# Changing a nanobody against a secreted Streptomyces protein

The target was a secreted protein from Streptomyces, possibly a single domain of it.

Target sequence: MRVELIQRAANVLFEVPDDVHEEIITLITAVAEDPMAQVPGVAAAFGDWCWLVYTTRGDVIEVLDAGCAR

Starting nanobody: EVQLVESGGGVVQPGRSLRLSCAASGFTLSRYLGSWVRQAPGKGLEWIGDIDTPNTTDYNPSLKSLVTISRDDSTNTLYLQMNSLRAEDTAIYYCAKSYRGKHRIEMLWGKGTLVTVSS

Structure prediction before any mutation:
């Protein structure tokens, strides 16, 4: 699977502290590695304190938004 | 035809309780994890909790004392009971069909129901 971020999501990753960045990357990687998480429509993944909003389009995971609860 | 529909939102006073419903159609809800997620205006997503078969619940630790998730298999409906509501509980509330792999994955979202907690 390839991962693409729309501009909003790319901006979040550019702007967050390193530990937030690492958890978001971990979530993206987990989705890319788990076929059960790769579903039609919009989905969300939740880590310890960060979250990811994404969709799957063919062989591409498109990240729509990301953030952190703290 | 497969869908989830949330209802029961509205304006409530602080300190009150509210029960939200999530009606599933096109699939049997009790065969999956059912979950609740919320998003306050201008804020990120917050996972509330989920319920598994037969009746195992798991909650966001920060909300555990305020919420109860239940399911009625005869009506294919998921519920969220919220108590002692405060202004910060104002949000759109969504139910979702969940999968728990390495992380919680929420899919098949409803359109949400708005809860406004206001004096």
């Amino acid at each position: 699977m390839r991962v693409e971020l729309i501009q909003r999501a790319a901006n979040v990753l550019f702007e967050v502290p390193d530990d937030v960045h690492e958890e978001i990357i971990t979530l993206i990687t987990a989705v890319a590695e788990d076929p059960m998480a790769q579903v039609p429509g919009v989905a969300a993944a939740f880590g310890d304190w960060c979250w990811l909003v994404y969709t799957t389009r063919g062989d591409v995971i498109e990240v729509l938004d990301a953030g952190c609860a703290r | 035809e497969v869908q989830l529909v949330e209802s029961g939102g509205g304006v409530v006073q602080p300190g009150r309780s509210l029960r939200l419903s999530c009606a599933a159609s096109g699939f049997t809800l009790s065969r999956y994890l059912g979950s609740w997620v919320r998003q306050a205006p201008g804020k990120g997503l917050e996972w509330i909790g989920d319920i598994d078969t037969p009746n195992t619940t798991d909650y966001n630790p920060s909300l555990k004392s305020l919420v109860t998730i239940s399911r009625d298999d005869s009506t294919n409906t998921l519920y969220l009971q919220m108590n002692s509501l405060r202004a910060e509980d104002t949000a759109i509330y969504y139910c979702a069909k969940s999968y728990r792999g390495k992380h919680r994955i929420e899919m098949l979202w409803g359109k949400g129901t708005l809860v406004t907690v206001s004096s």

All structures and effects on binding described here came from computation, not experiment.

## Trial 1: Glycine 101 to lysine, isoleucine 105 to valine

The starting nanobody served as the first parent. In its CDR3 loop, Gly101 grazed the target's Asp34, while Ile105 rested on target residues Ala37 and Ala45. With lysine and valine in their places, predicted binding was weaker. No reliable pose emerged to show whether the added bulk or the shortened side chain was responsible.

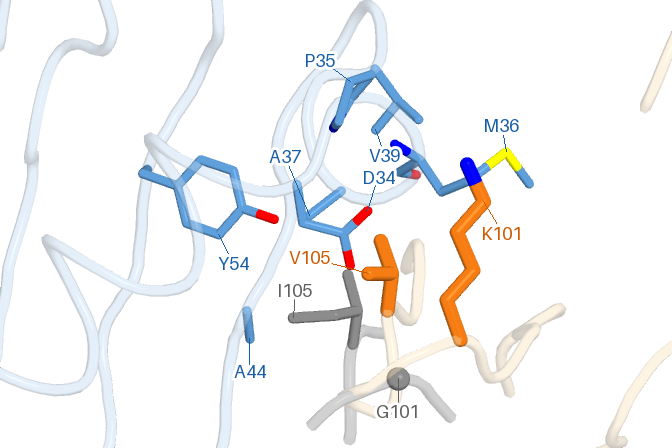
Lys101 and Val105 overlaid on the parent's pose near target Asp34, Met36 and Ala37, with old side chains gray, new ones orange and target residues blue. Throughout, dashed lines are the polar contacts of just the one model drawn; the discussion ignores those that don't recur across predictions.

## Trial 2: Histidine 103 to isoleucine, glutamate 106 to tyrosine

In CDR3, His103 touched the target's Leu27. Glu106 shared a backbone hydrogen bond with target Ala44 and lay against Phe46. The two changes together were predicted to be damaging. Yet the old contacts survived, and Ile103 added packing against target Ala30, as did Tyr106 against Ala44. The contacts therefore did not explain the loss.

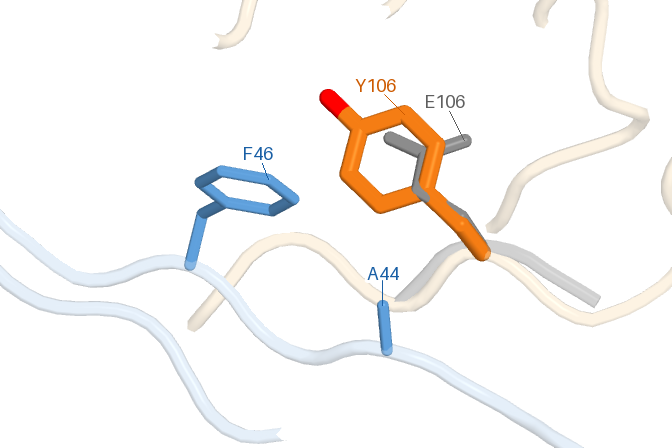
Glutamate 106 to tyrosine, beside target Ala44 and Phe46.

## Trial 3: Arginine 104 to lysine, isoleucine 105 to glycine

The binder's Arg104 was hydrogen-bonded, backbone to backbone, to target Phe46, and Ile105 covered target Ala37 and Ala45. By the model, the variant was far less likely to bind, and its position was uncertain. Lysine kept the charge, whereas glycine removed a hydrophobic side chain, making glycine the likelier cause, though neither was tested alone.

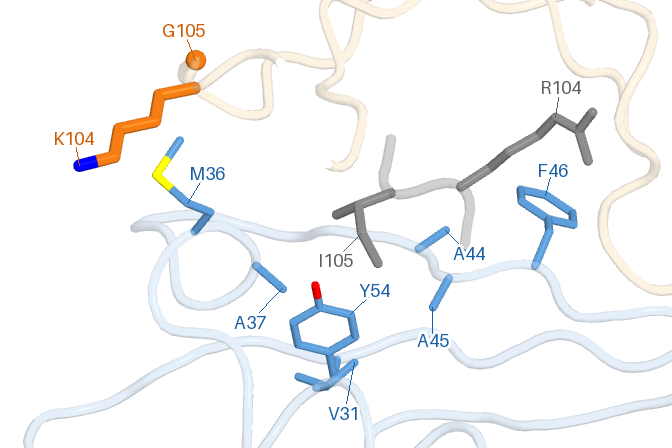
Lys104 and Gly105 overlaid on the parent's pose near target Ala37, Ala45 and Phe46.

## Trial 4: Tyrosine 99 to aspartate, glutamate 106 to phenylalanine

Tyr99 of CDR3 hydrogen-bonded to the target's Asp34 and leaned on both Asp34 and Met36, while Glu106 ran alongside target Ala44 and Phe46. Replacing both was predicted to be harmful. No dependable structure resulted. An aspartate could have been repelled by target Asp34, but the bulky Phe106 may also have contributed.

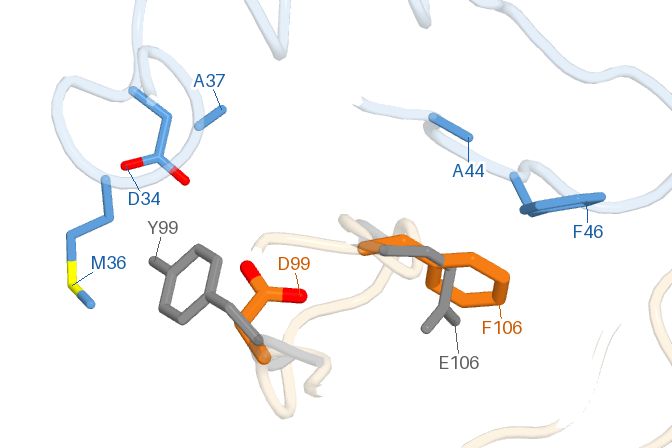
The new Asp99 and Phe106 with target Asp34, Met36, Ala44 and Phe46.

## Trial 5: Tyrosine 99 to arginine

Here only the binder's Tyr99, the partner of target Asp34 and Met36, was replaced. Predicted binding weakened, and the model could not settle on a pose. Although arginine can pair with aspartate, its charge apparently did not make up for tyrosine's flat ring and hydrogen-bonding hydroxyl.

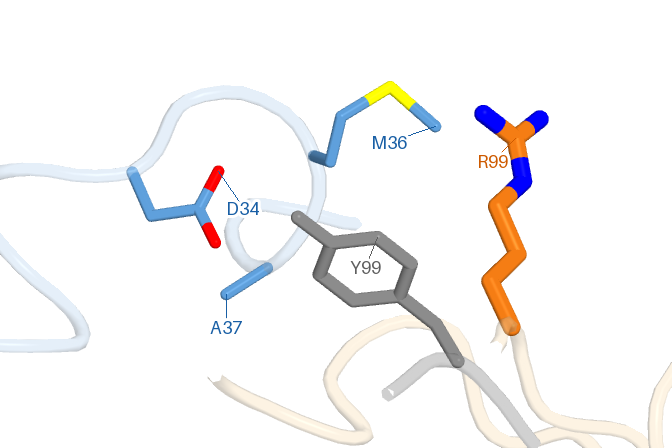
Tyrosine 99 to arginine, overlaid on the parent's pose by target Asp34, Met36 and Ala37.

## Trial 6: Arginine 104 to threonine, isoleucine 105 to threonine

Threonines replaced both Arg104, bonded to the backbone of target Phe46, and Ile105, seated on target Ala37 and Ala45. The modelled interface deteriorated sharply, leaving no trustworthy pose. Threonine generally suits extended backbones, so the loss more plausibly came from giving up arginine's charge, isoleucine's nonpolar bulk, or both.

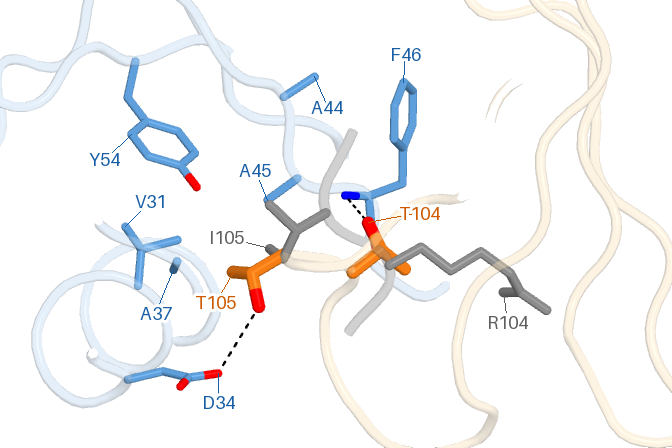
The new Thr104 and Thr105 with target Ala37, Ala45 and Phe46.

## Trial 7: Arginine 104 to leucine, glutamate 106 to glutamine

Arg104 and Glu106 held the edge of a target strand through backbone bonds to Phe46 and Ala44. Making both neutral was predicted to be tolerated, with no clear gain, so the parent stayed. Both bonds persisted, and Leu104 lay against target Phe46. The binder's Tyr99 gained packing and a hydrogen bond at target Ala37, while its framework Trp109 lost a bond to the backbone of target Val42. These shifts may have cancelled out.

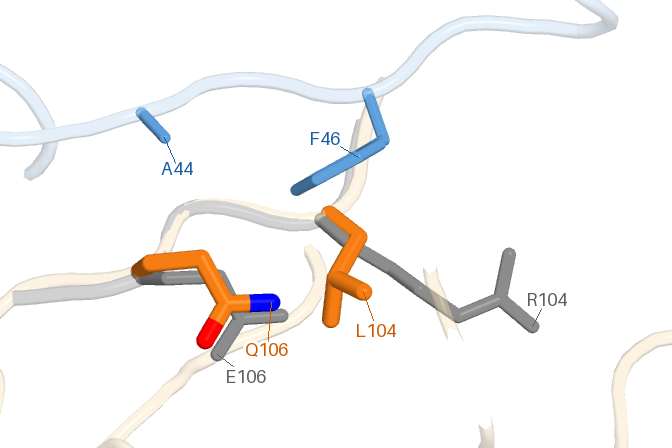
The new Leu104 and Gln106 beside target Ala44 and Phe46.

## Trial 8: Arginine 104 to tyrosine

The binder's Arg104, whose only steady contact was the backbone bond to target Phe46, became tyrosine. This single change was predicted to be severely damaging. The nanobody could not be placed with confidence, suggesting that the arginine side chain had a role its target contacts did not reveal.

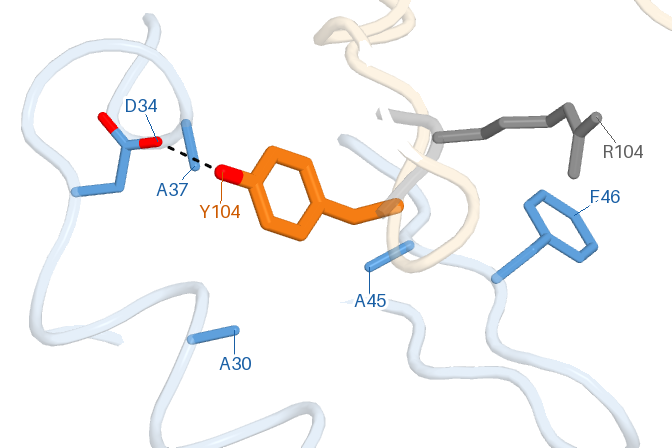
Arginine 104 to tyrosine, with target Ala45 and Phe46.

## Trial 9: Arginine 104 to methionine

Flexible methionine took the same binder position opposite target Phe46. Predicted binding was much weaker, again without a credible pose. Side chains two apart on an extended chain point the same way, so Arg104 may have balanced the binder's own Glu106. That would fit trial 7, where both charges were removed harmlessly.

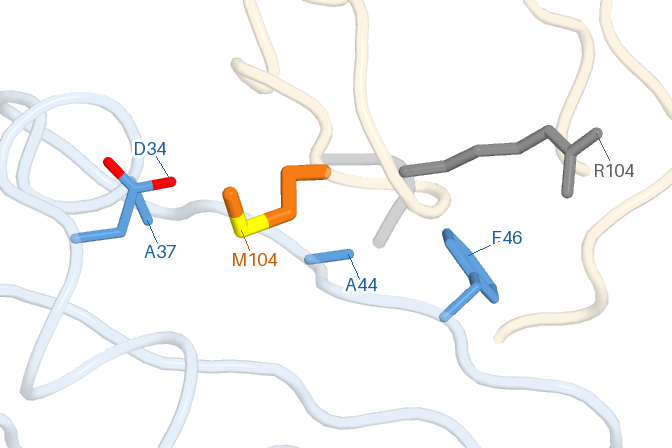
Arginine 104 to methionine, with target Ala44 and Phe46.

## Trial 10: Tyrosine 99 to arginine, arginine 104 to asparagine

These changes took the binder's ring away from target Asp34 and Met36 and shortened the residue bonded to target Phe46. The model judged binding far less likely and gave no firm pose. Both positions had already been sensitive to single changes, so each probably contributed.

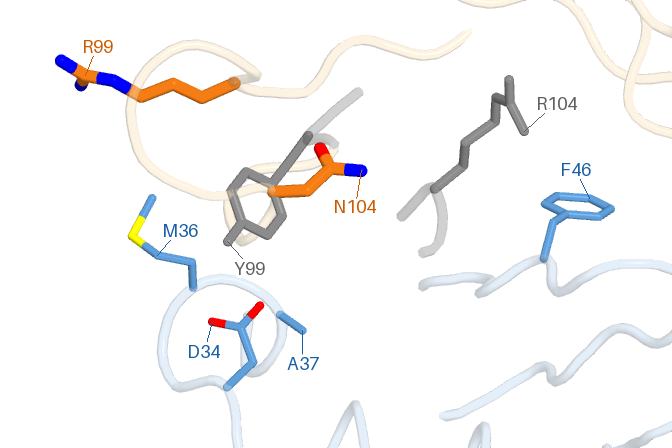
Arg99 and Asn104 overlaid on the parent's pose near target Asp34, Met36 and Phe46.

## Trial 11: Isoleucine 105 to methionine, glutamate 106 to proline

In the parent, Ile105 sat on target Ala37 and Ala45, and Glu106 bonded to the backbone of target Ala44. The pair of changes was predicted to be very harmful, and the complex was left unresolved. Proline lacks an amide hydrogen and could have disrupted the strand pairing, although methionine's share remained unknown.

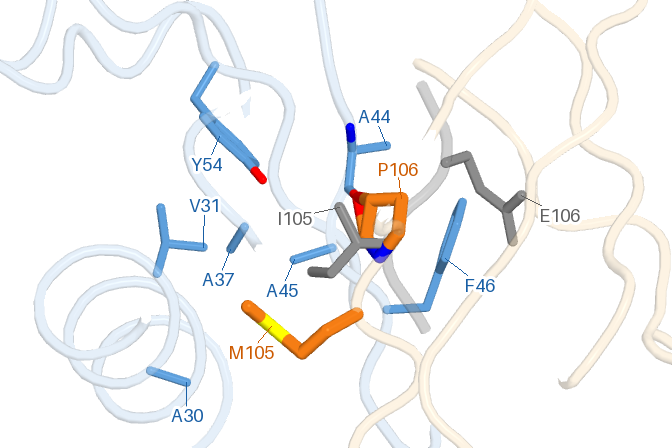
The new Met105 and Pro106 with target Ala37, Ala44, Ala45 and Phe46.

## Trial 12: Histidine 103 to valine

The binder's His103, which touched Leu27 on a target helix, became valine. The change was predicted to be advantageous, and this variant became the parent. Val103 contacted both Leu27 and Ala30, and neighbouring Lys102 formed a salt bridge with target Glu33. A compact nonpolar side chain probably suited this hydrophobic patch. Isoleucine had reached the same residues in trial 2, where Tyr106 may have masked a benefit.

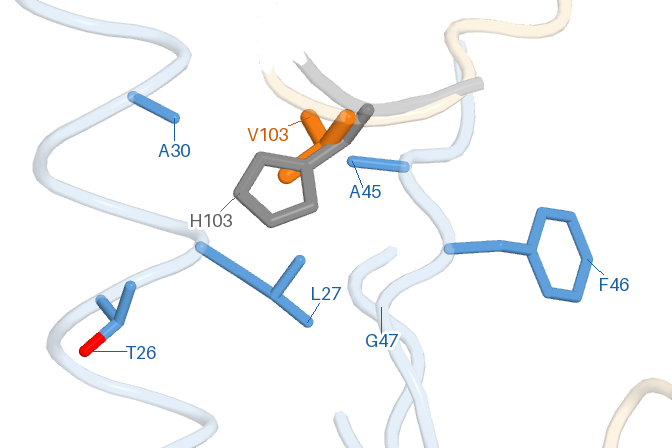
Histidine 103 to valine, beside target Leu27 and Ala30.

## Trial 13: Tyrosine 99 to arginine, isoleucine 105 to leucine

In the new parent, Tyr99 still engaged target Asp34 and Met36, and Ile105 still met target Ala37 and Ala45. Predicted binding fell steeply when both were replaced, and no convincing pose remained. Arg99 alone had cost less in the earlier parent, hinting that even leucine, an isomer of isoleucine, fitted poorly at 105.

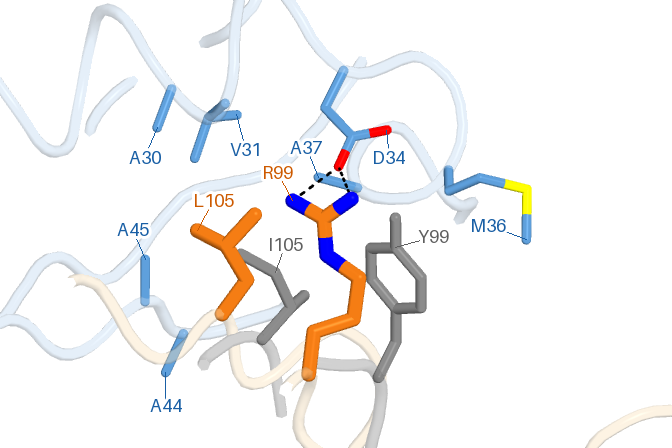
The new Arg99 and Leu105 with target Asp34, Met36, Ala37 and Ala45.

## Trial 14: Arginine 104 to tyrosine, glutamate 106 to valine

The binder residues bonded to the backbone of target Phe46 and Ala44 were changed together. The modelled interface improved, and both changes were carried forward. The backbone bonds held, and Val106 nestled against Ala44 as well as Phe46. Elsewhere in the binder, Tyr99 gained packing and a hydrogen bond at target Ala37, Trp109 settled against target Val42, and Met107 loosened from target Val39.

Tyr104 had been very damaging in trial 8, so its context evidently mattered. Valine favors strands and left no unpaired glutamate at 106, though the inherited Val103 could also have helped.

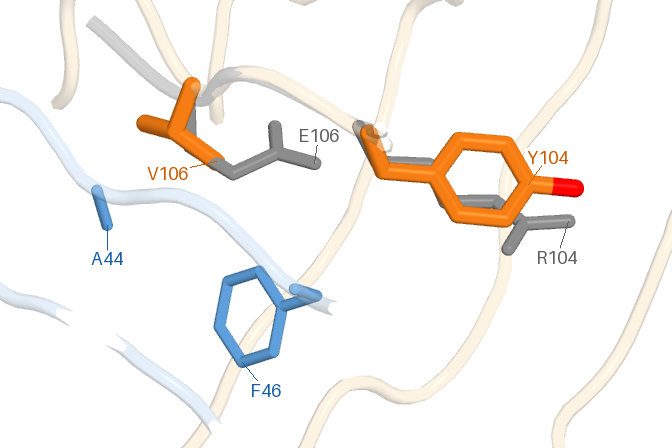
The new Tyr104 and Val106 beside target Ala44 and Phe46.

## Trial 15: Asparagine 55 to glycine, methionine 107 to aspartate

Asn55 in CDR2 had no lasting contact with the target, and Met107 in CDR3 only brushed target Met36, Val39 and Val42. By the model, this variant was more likely to bind, and it became the parent. Asp107 rested against target Val39, Gly55 made no steady contact, and Tyr99 lost its packing on target Ala37. These contacts did not explain the gain, and neither change could be credited separately.

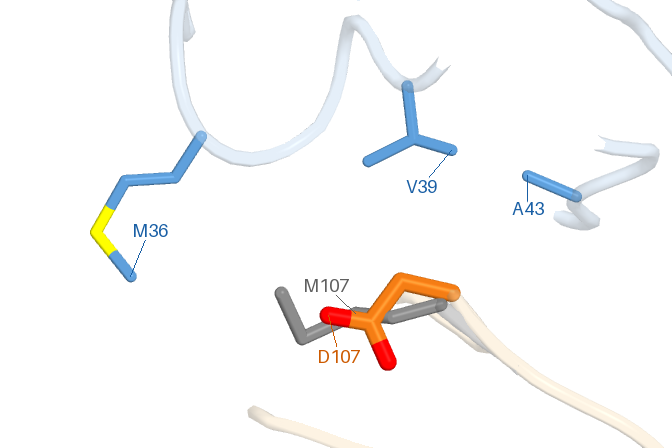
Methionine 107 to aspartate, near target Met36, Val39 and Ala43.

## Trial 16: Valine 106 to phenylalanine

The parent's Val106 lay against target Ala44 and Phe46, with a backbone bond to Ala44. Phenylalanine here was predicted to be highly damaging. It kept those contacts, but the binder's Tyr104 lost the packing it had in the parent against target Phe46. The large ring may have crowded its neighbour aside.

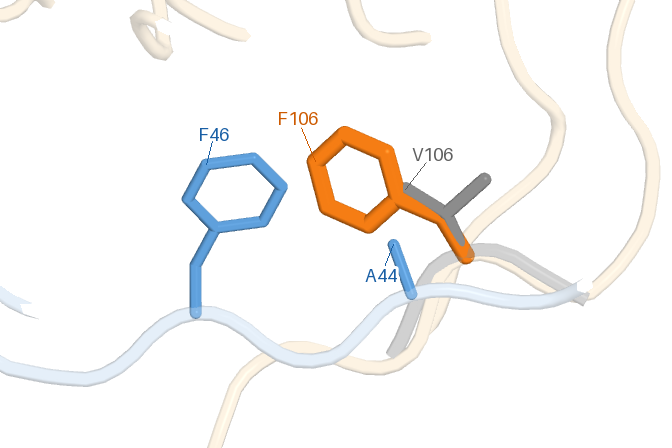
Valine 106 to phenylalanine, beside target Ala44 and Phe46.

## Trial 17: Lysine 102 to asparagine, valine 103 to tryptophan

The binder's Lys102 supplied the salt bridge to target Glu33, and Val103 covered target Leu27 and Ala30. With both replaced, predicted binding was far weaker. The pose was too uncertain to interpret, but asparagine could not form a salt bridge, and tryptophan may have been too large for the helix surface.

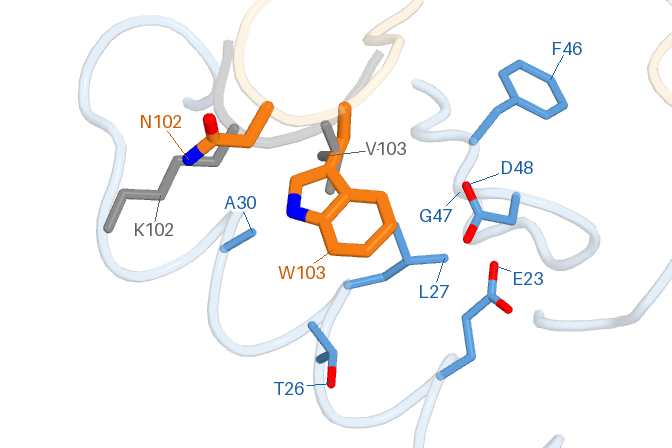
The new Asn102 and Trp103 with target Leu27, Ala30 and Phe46.

## Trial 18: Valine 106 to methionine

A longer, unbranched side chain replaced the binder's Val106 over target Ala44 and Phe46. The modelled interface deteriorated. Met106 retained valine's contacts, but framework Trp109 no longer rested on target Ala44. As with phenylalanine, extra size seemed to come at a neighbour's expense.

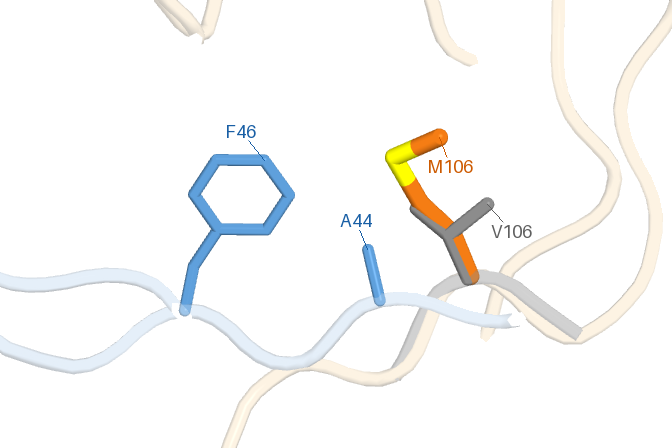
Valine 106 to methionine, beside target Ala44 and Phe46.

## The resulting design

The best design was the variant from trial 15, predicted to bind far more strongly than the start. It combined asparagine 55 to glycine, histidine 103 to valine, arginine 104 to tyrosine, glutamate 106 to valine and methionine 107 to aspartate, and its interface was modelled with confidence.

Final nanobody: EVQLVESGGGVVQPGRSLRLSCAASGFTLSRYLGSWVRQAPGKGLEWIGDIDTPGTTDYNPSLKSLVTISRDDSTNTLYLQMNSLRAEDTAIYYCAKSYRGKVYIVDLWGKGTLVTVSS

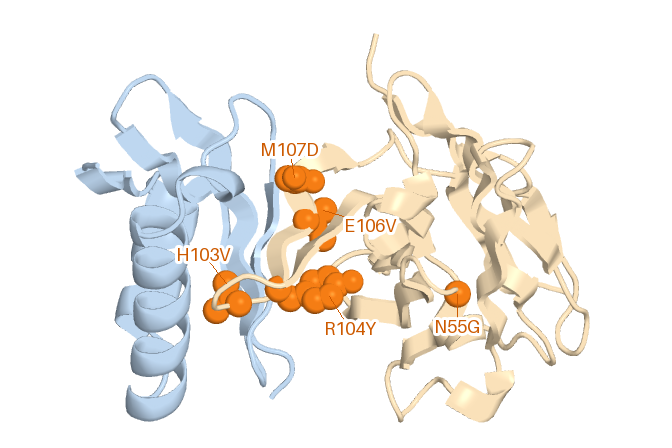
The whole final complex, with the target pale blue, the binder pale orange and side chains that differ from the start as orange spheres.

## What this target wants from a binder

The predictions favored a CDR3 that paired with the target's strand, with binder positions 104 and 106 bonded to the backbone of Phe46 and Ala44. Hydrophobic framework residues, never varied here, completed this core: Val37, Leu45 and Trp47 gathered around target Phe46, Leu45 also met target Trp51, and Trp109 engaged target Val42 and Ala44.

Along the loop, the model preferred tyrosine at 99 for target Asp34, Met36 and Ala37, lysine at 102 opposite target Glu33, and compact, branched nonpolar residues at 103, 105 and 106, namely valine, isoleucine and valine. Tyr104 was favored only alongside Val103 and Val106, and Asp107 and Gly55 were assessed only as a pair.

The predictions argued against large side chains or proline at 106, and against replacing Arg104 while Glu106 remained. Every variant lacking Tyr99 or Ile105 also fared worse, as did Trp103 with Asn102, although Ile105 was never changed alone and proline too came with a second change. Overall, side chains that left room for their neighbours appeared to serve better than added bulk.